Biochemist: What surface of the target does the binder cover?

Structural biologist: The target is a DUF192 domain-containing protein from a viral metagenome. The binder, an 82-residue helical miniprotein, lies across several strands and neighbouring loops, including both ends of the target chain. All the structures and binding effects we discuss are computed predictions, with no laboratory measurement behind them.

Biochemist: Here are the starting sequences.

Target: MSAVKDGDKYTLRVGKGSRTTFQVKLAVSDEVKIRGLSGRRHMPWNEGLLFLYDSMAVQSMWMVDMMFALDIVWLNDWFEIVHITYNTPPCTTKPNCVSYDSKYKVKYAIEMNAGAAEDHGFTIGKTLYVII

Binder: NFFKELERVFEEFGAEELKEILEEAKEEIKKYAKDPKDLFKIFFSLIPEIQKEFGNEDKEKLEEFFERLQELLNKFVRSLNQ

Predicted structure:
């Protein structure tokens, strides 16, 4: 059985029975998870970066060297949305950048364009399904 | 009980075509039960193998299969957290 790796691409269904889909690329390695989307100028509206954490814990992100604002969808270990952090502005003042935490223990997170979470119907309590 | 349900899901959607994949999945899930790190990594690794066995004409069936499989894996993960 092949190991999952950074950049593997999947489509998510946003809620059981929903027609709404969203594309993600995986961030599995520590290097890619630390870099995230830093330095990217833009990203497709229907695309995000899915972080796979090593453990179920309260996780944090900061927006160091980001060039656009993000929404962060936080998921527990059965792919249920437990928290959403909306509209996190970029930060260039490195030691003073704000960290955004998951509030609850999570196993996964999705970074996407600010506004995309609402537009694609990501809401607390929904379970995401991998369909490709 | 979980493995019986897993076998039923595979059998319903294509038991003959998926037989080798099912046995591989069982072995990986057994490893997870001993050292539970990331069950969804197993799920993600199964996707390309299962997609290979289905044609483009079976896209709706394939999506239904993955939803059923993920529902089962979610139940399993929940049971381990209790």
């Amino acid at each position: 059985m092949s190991a999952v790796k950074d950049g593997d691409k999947y489509t998510l269904r946003v809620g059981k029975g929903s027609r709404t889909t969203f594309q993600v690329k995986l961030a599995v390695s520590d290097e890619v998870k630390i870099r995230g989307l830093s330095g990217r100028r833009h990203m497709p509206w229907n695309e995000g970066l899915l972080f796979l954490y090593d453990s179920m814990a309260v996780q944090s992100m900061w927006m160091v060297d980001m060039m656009f604002a993000l929404d962060i969808v936080w998921l527990n270990d059965w792919f249920e949305i437990v928290h959403i952090t909306y509209n996190t502005p970029p930060c260039t003042t490195k030691p003073n950048c704000v960290s955004y935490d998951s509030k609850y223990k999570v196993k996964y997170a999705i970074e996407m364009n600010a506004g995309a979470a609402e537009d694609h119907g990501f809401t607390i309590g929904k379970t995401l399904y991998v369909i490709i | 009980n979980f493995f019986k349900e897993l076998e039923r899901v595979f059998e319903e959607f294509g038991a003959e075509e998926l037989k080798e994949i099912l046995e591989e999945a069982k072995e990986e899930i057994k490893k997870y039960a001993k050292d539970p790190k990331d069950l969804f990594k197993i799920f993600f690794s199964l996707i390309p193998e299962i997609q290979k066995e289905f044609g483009n004409e079976d896209k709706e069936k394939l999506e239904e299969f993955f939803e059923r499989l993920q529902e089962l894996l979610n139940k399993f993960v929940r049971s381990l957290n209790q």

How do they meet?

Structural biologist: Mainly through binder helices 3 and 4. Helix 3 sets hydrophobic side chains against the target's Tyr10, Phe79, Tyr108 and Val130. Helix 4 makes largely polar contacts with its Arg13, Lys16, Trp78 and Tyr129.

Biochemist: Each design mutates the running best binder. What does Glu49Asp do?

Structural biologist: It is predicted to be harmless, but is not kept. The shorter acid on helix 3 hydrogen-bonds to target Ser2, which glutamate only grazes, while binder Phe40 loses contact with target Asp77.

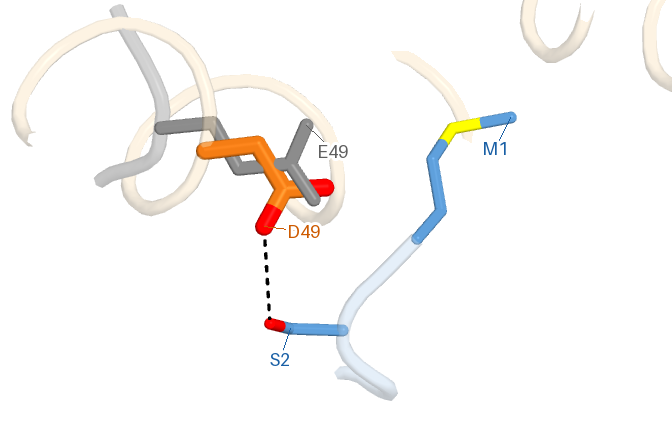
Glu49Asp near target Met1 and Ser2, with the old side chain gray, the new one orange and target residues blue. Dashes in these pictures mark polar contacts in a single prediction; the discussion ignores those that don't recur across predictions.

Biochemist: And Glu24Arg, on helix 2?

Structural biologist: It is about level by the score, so the starting binder stays. Glutamate only brushes target Met1 and arginine finds no lasting partner, so reversing the charge disturbs little.

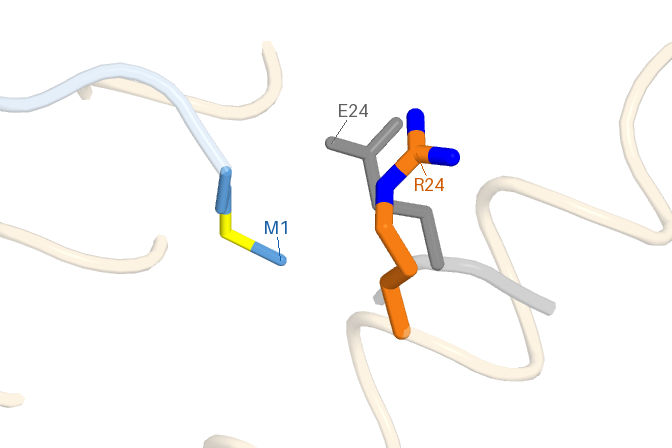
Glu24Arg beside target Met1.

Biochemist: What about Ser45Ala, on helix 3?

Structural biologist: That is predicted to stabilize the complex, and becomes the running best. Both residues rest against target Met1, so no new contact explains it. Alanine favors helices and may suit a nonpolar neighbour better than a hydroxyl does.

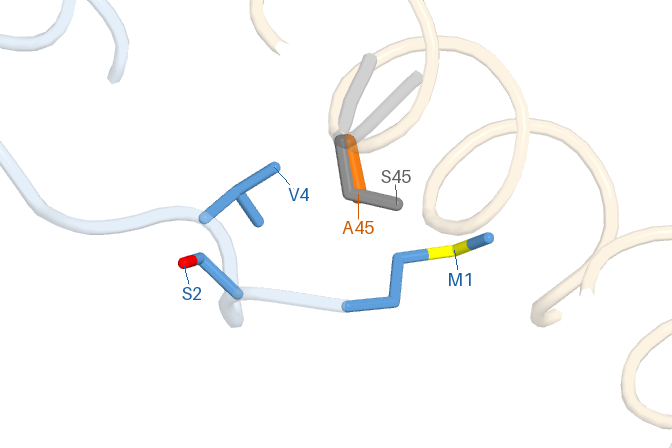
Ser45Ala with target Met1, Ser2 and Val4.

Biochemist: One turn along, Pro48Gln?

Structural biologist: It is expected to enhance affinity, and is carried forward. Proline has no consistent target contact, whereas glutamine hydrogen-bonds to the target's Asp8 and Tyr10 and lies against that ring. It also restores a backbone NH, which may steady helix 3.

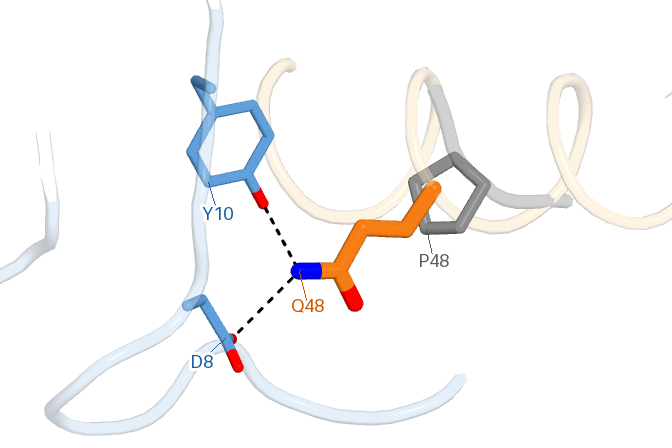
Pro48Gln with target Asp8 and Tyr10.

Biochemist: How does Phe44Leu, also on helix 3, fare?

Structural biologist: It is superior by the score and joins the running best. Leucine keeps the backbone-mediated hydrogen bond to target Tyr10 and the packing with Tyr10, Leu26 and Val130, but gives up Leu50, Leu52 and Phe79. Meanwhile binder Phe40 reaches target Val130, and binder Gln51 reaches Ile132. A smaller hydrophobe may let the helix settle more comfortably.

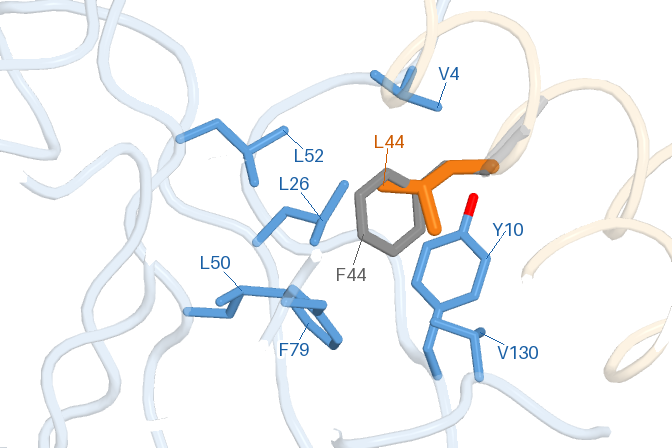
Phe44Leu among target Tyr10, Leu26, Leu50, Leu52, Phe79 and Val130.

Biochemist: Then Leu44Glu?

Structural biologist: It is predicted to destabilize the complex severely, and is dropped. No reliable bound arrangement emerges, so I cannot describe new contacts. The likely cost is burying a carboxylate in leucine's hydrophobic pocket.

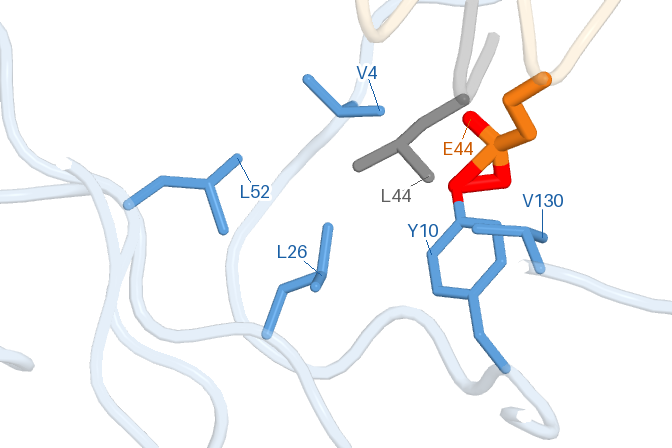
Leu44Glu with target Tyr10, Leu26 and Val130.

Biochemist: On helix 4, Arg78Lys?

Structural biologist: Predicted to be harmless, it is not adopted here. Either long, positively charged side chain can lie against target Trp78.

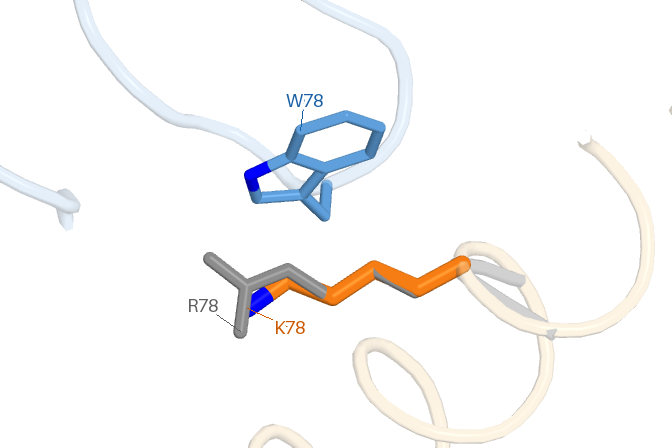
Arg78Lys beside target Trp78.

Biochemist: What of Ile47Val, on helix 3?

Structural biologist: Affinity is expected to stay about the same, and isoleucine remains. Valine preserves the contact with target Val130 and also meets Tyr10, so either branched hydrophobe seems to serve.

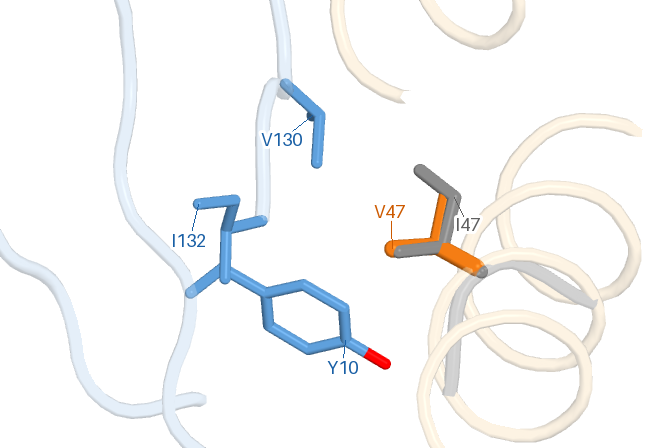
Ile47Val with target Tyr10, Val130 and Ile132.

Biochemist: And Glu24Leu?

Structural biologist: The design roughly ties the running best by the score, and is set aside. Glu24 by now rests on target Met1 and hydrogen-bonds to its backbone. Leucine cannot make that bond and hardly reaches Met1, suggesting the bond is worth little.

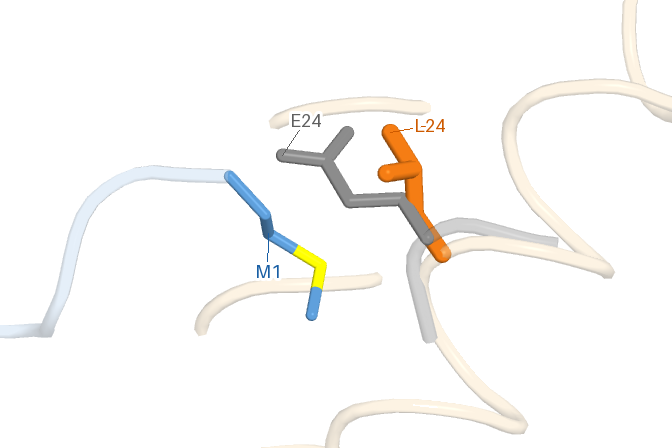
Glu24Leu beside target Met1.

Biochemist: Leu62Ile, on helix 4?

Structural biologist: It is predicted to be harmless and is not retained. Neither isomer has a persistent contact with the target.

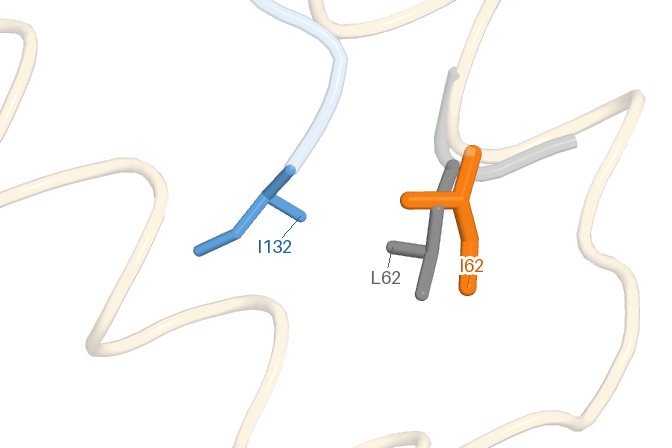
Leu62Ile near target Ile132.

Biochemist: What happens with Ile42Val + Leu44Thr + Phe66Leu?

Structural biologist: Together they are expected to reduce affinity sharply, and are rejected. On helix 3, position 42 loses a faint touch on target Met1, and Thr44 keeps only packing with Tyr10. On helix 4, Leu66 merely skims target Ile132, where phenylalanine covers both Ile131 and Ile132. Binder Gln48 also loses its hydrogen bonds, although binder Asp38 gains a salt bridge to target Lys107. I suspect that small, polar threonine underfills the pocket, but this design cannot assign the blame.

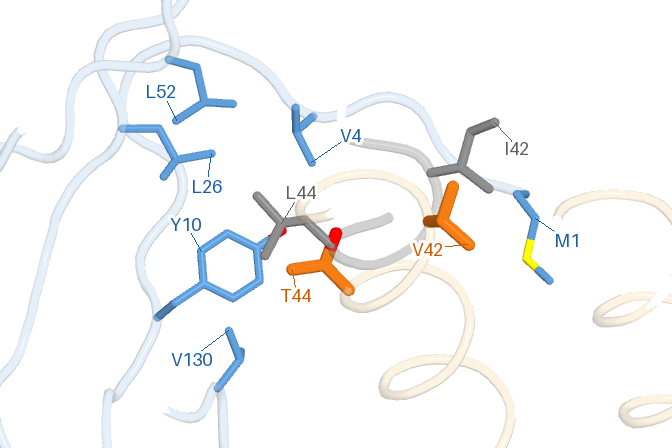
Leu44Thr and Ile42Val with target Met1, Tyr10, Leu26 and Val130.

Biochemist: How about Glu24Asp?

Structural biologist: No real change in affinity is predicted, so glutamate stays. The shorter acid loses the hydrogen bond to target Met1, and binder Gln51 slips off target Ile132, apparently at little cost.

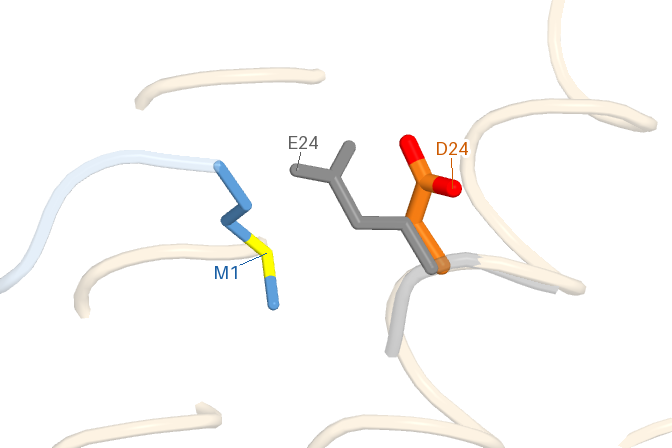
Glu24Asp beside target Met1.

Biochemist: And Arg78Leu?

Structural biologist: It is about even by the score and is not taken up. Leucine also leans on target Trp78, which suggests that the contact needs a hydrocarbon surface more than a charge.

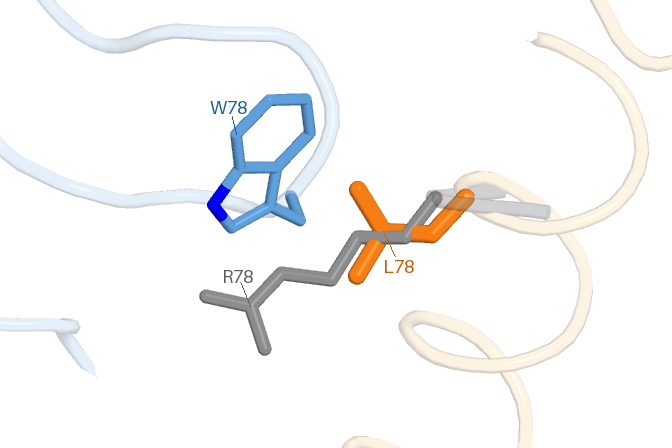
Arg78Leu beside target Trp78.

Biochemist: What does Phe40Tyr + Leu46Met + Glu63Gly give?

Structural biologist: The combination is predicted to be harmless, leaving the running best unchanged. On helix 3, Tyr40 keeps target Phe79 and Tyr108 while trading Val130 for Trp78, and Met46 loosens the contact with Met1. On helix 4, Gly63 forfeits a salt bridge to target Arg13 and most contact with Ile131. That bridge may be dispensable, though gains and losses could be cancelling.

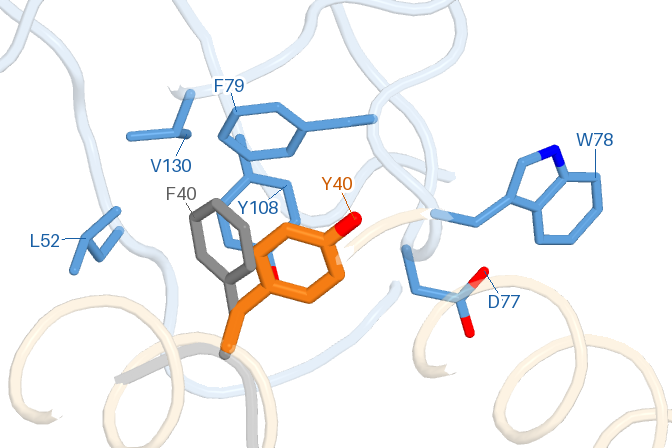
Phe40Tyr with target Trp78, Phe79, Tyr108 and Val130.

Biochemist: And Glu24Asp + Glu67Leu + Gln70Arg?

Structural biologist: This design is far inferior by the score and is discarded. Glu24Asp is neutral alone, which points toward the two helix 4 mutations. Leu67 still meets target Tyr129 but loses Ile131 and the salt bridge to Arg13. Gln70 hydrogen-bonds to the backbone of target Leu128 and Val130, whereas arginine only brushes Trp78. Binder Asn74 also loses its hydrogen bond to the Trp78 backbone. The polar network seems to unravel, but I cannot separate the two mutations.

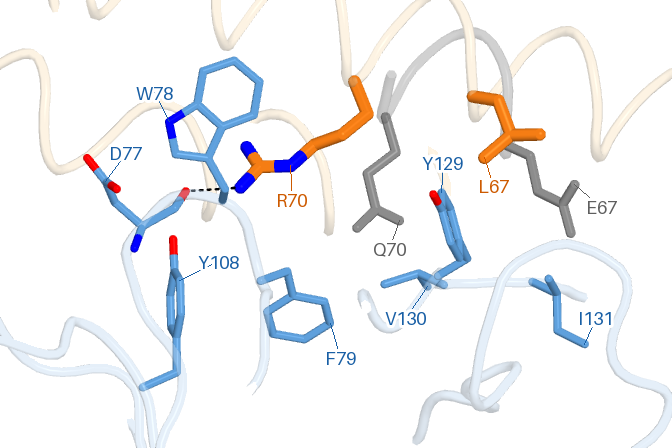
Gln70Arg and Glu67Leu with target Trp78, Tyr129, Val130 and Ile131.

Biochemist: What about Leu44Arg?

Structural biologist: It is predicted to be very harmful, so leucine stays. Arginine hydrogen-bonds to target Tyr10 and the Ser2 backbone and touches Val4, but abandons Leu26 and Val130. Binder Phe40 picks up target Tyr10, Leu26 and Leu50, while binder Gln48 loses Asp8 and Tyr10. As with glutamate, a charge appears unsuited to this pocket, even when it finds hydrogen bonds.

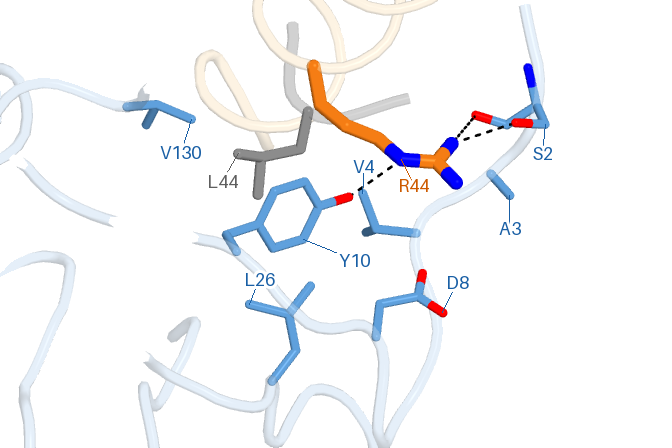
Leu44Arg with target Ser2, Val4, Tyr10, Leu26 and Val130.

Biochemist: Lys41Leu, on helix 3?

Structural biologist: Expected affinity hardly moves, and lysine stays. Its long chain lies along target Val4 and Leu52, which leucine scarcely reaches, and binder Lys37 loses a backbone-mediated hydrogen bond to target Lys107. Extra hydrophobicity seems to buy nothing here.

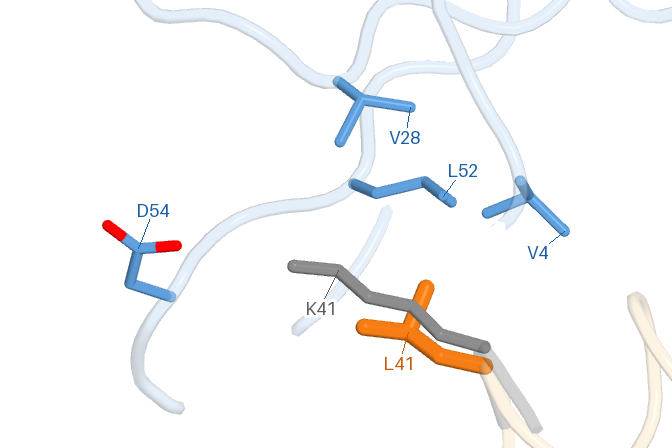
Lys41Leu with target Val4, Val28, Leu52 and Asp54.

Biochemist: And Glu20Pro + Ala25Tyr + Arg78Lys?

Structural biologist: This set is predicted to be helpful and becomes the running best. On helix 2, position 20 stays clear of the target and position 25 only grazes Met1. Lys78 still rests on target Trp78, and that mutation is neutral alone. Elsewhere, binder Glu67 gains a hydrogen bond to the backbone of target Gly17, and binder Glu71 nestles against Lys16, while binder Glu28 and Phe43 lose their contacts with Met1 and Val130, respectively. The mutated residues' own contacts don't explain the gain, which may be indirect.

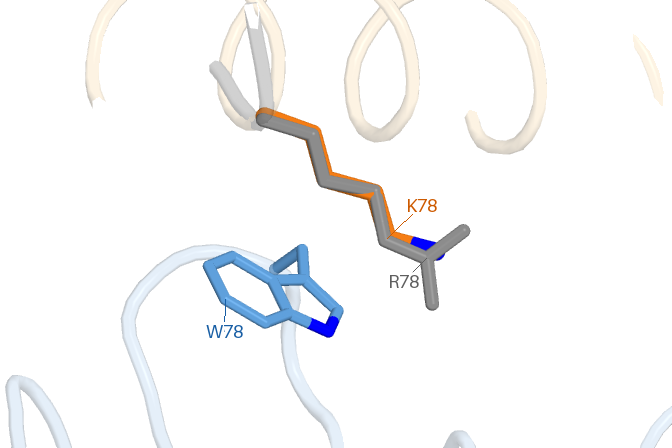
Arg78Lys beside target Trp78.

Biochemist: What does Phe66Leu do alone?

Structural biologist: It is predicted to be harmless and is not kept. Leucine maintains contact with the target's Ile131 and Ile132, so an aromatic ring seems unnecessary. That adds to my suspicion of Leu44Thr in the earlier triple mutant, although the background now differs.

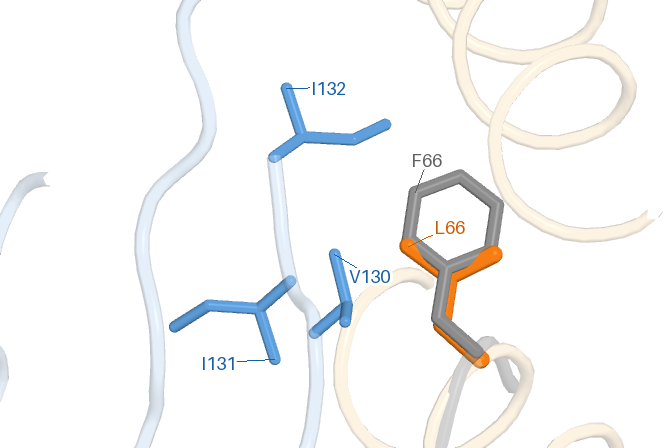
Phe66Leu with target Val130, Ile131 and Ile132.

Biochemist: Which design is best overall?

Structural biologist: The one carrying Glu20Pro + Ala25Tyr + Phe44Leu + Ser45Ala + Pro48Gln + Arg78Lys. It is far superior to the start by the score, and its interface is predicted with confidence.

Final binder: NFFKELERVFEEFGAEELKPILEEYKEEIKKYAKDPKDLFKIFLALIQEIQKEFGNEDKEKLEEFFERLQELLNKFVKSLNQ

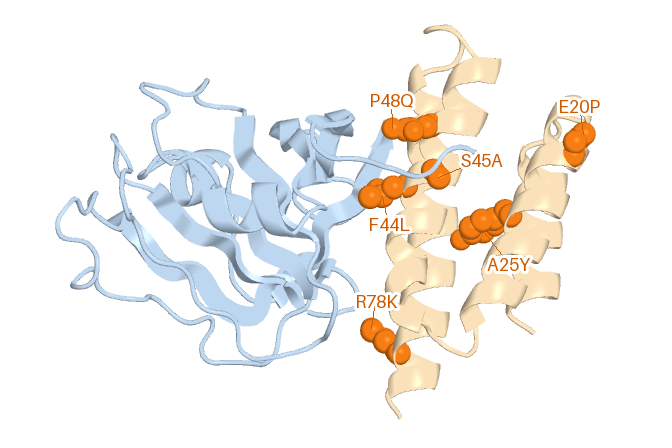
The final complex, with the target pale blue, the binder pale orange and side chains that differ from the start as orange spheres.

Biochemist: So what does this target want from a binder?

Structural biologist: The predictions favor a hydrophobic centre with well-placed polar groups around it. On helix 3, they prefer leucine to phenylalanine at position 44, facing the target's Tyr10, Leu26 and Val130. Around it they favor alanine at 45 against Met1 and glutamine at 48 for Asp8 and Tyr10. They accept an aromatic at 40, by Phe79 and Tyr108, and a branched hydrophobe at 47.

On helix 4, phenylalanine or leucine at 66 covers the target's Ile131 and Ile132. The predictions favor keeping binder Glu67, opposite Arg13, together with Gln70, which bonds to the target's strand backbone. Binder Glu71 and Asn74 extend that network to Lys16 and Trp78, though neither is varied. Positions 24 and 78 tolerate several kinds of side chain.

The things to avoid are either charge at 44, probably a small polar residue there too, and replacing Glu67 and Gln70 together.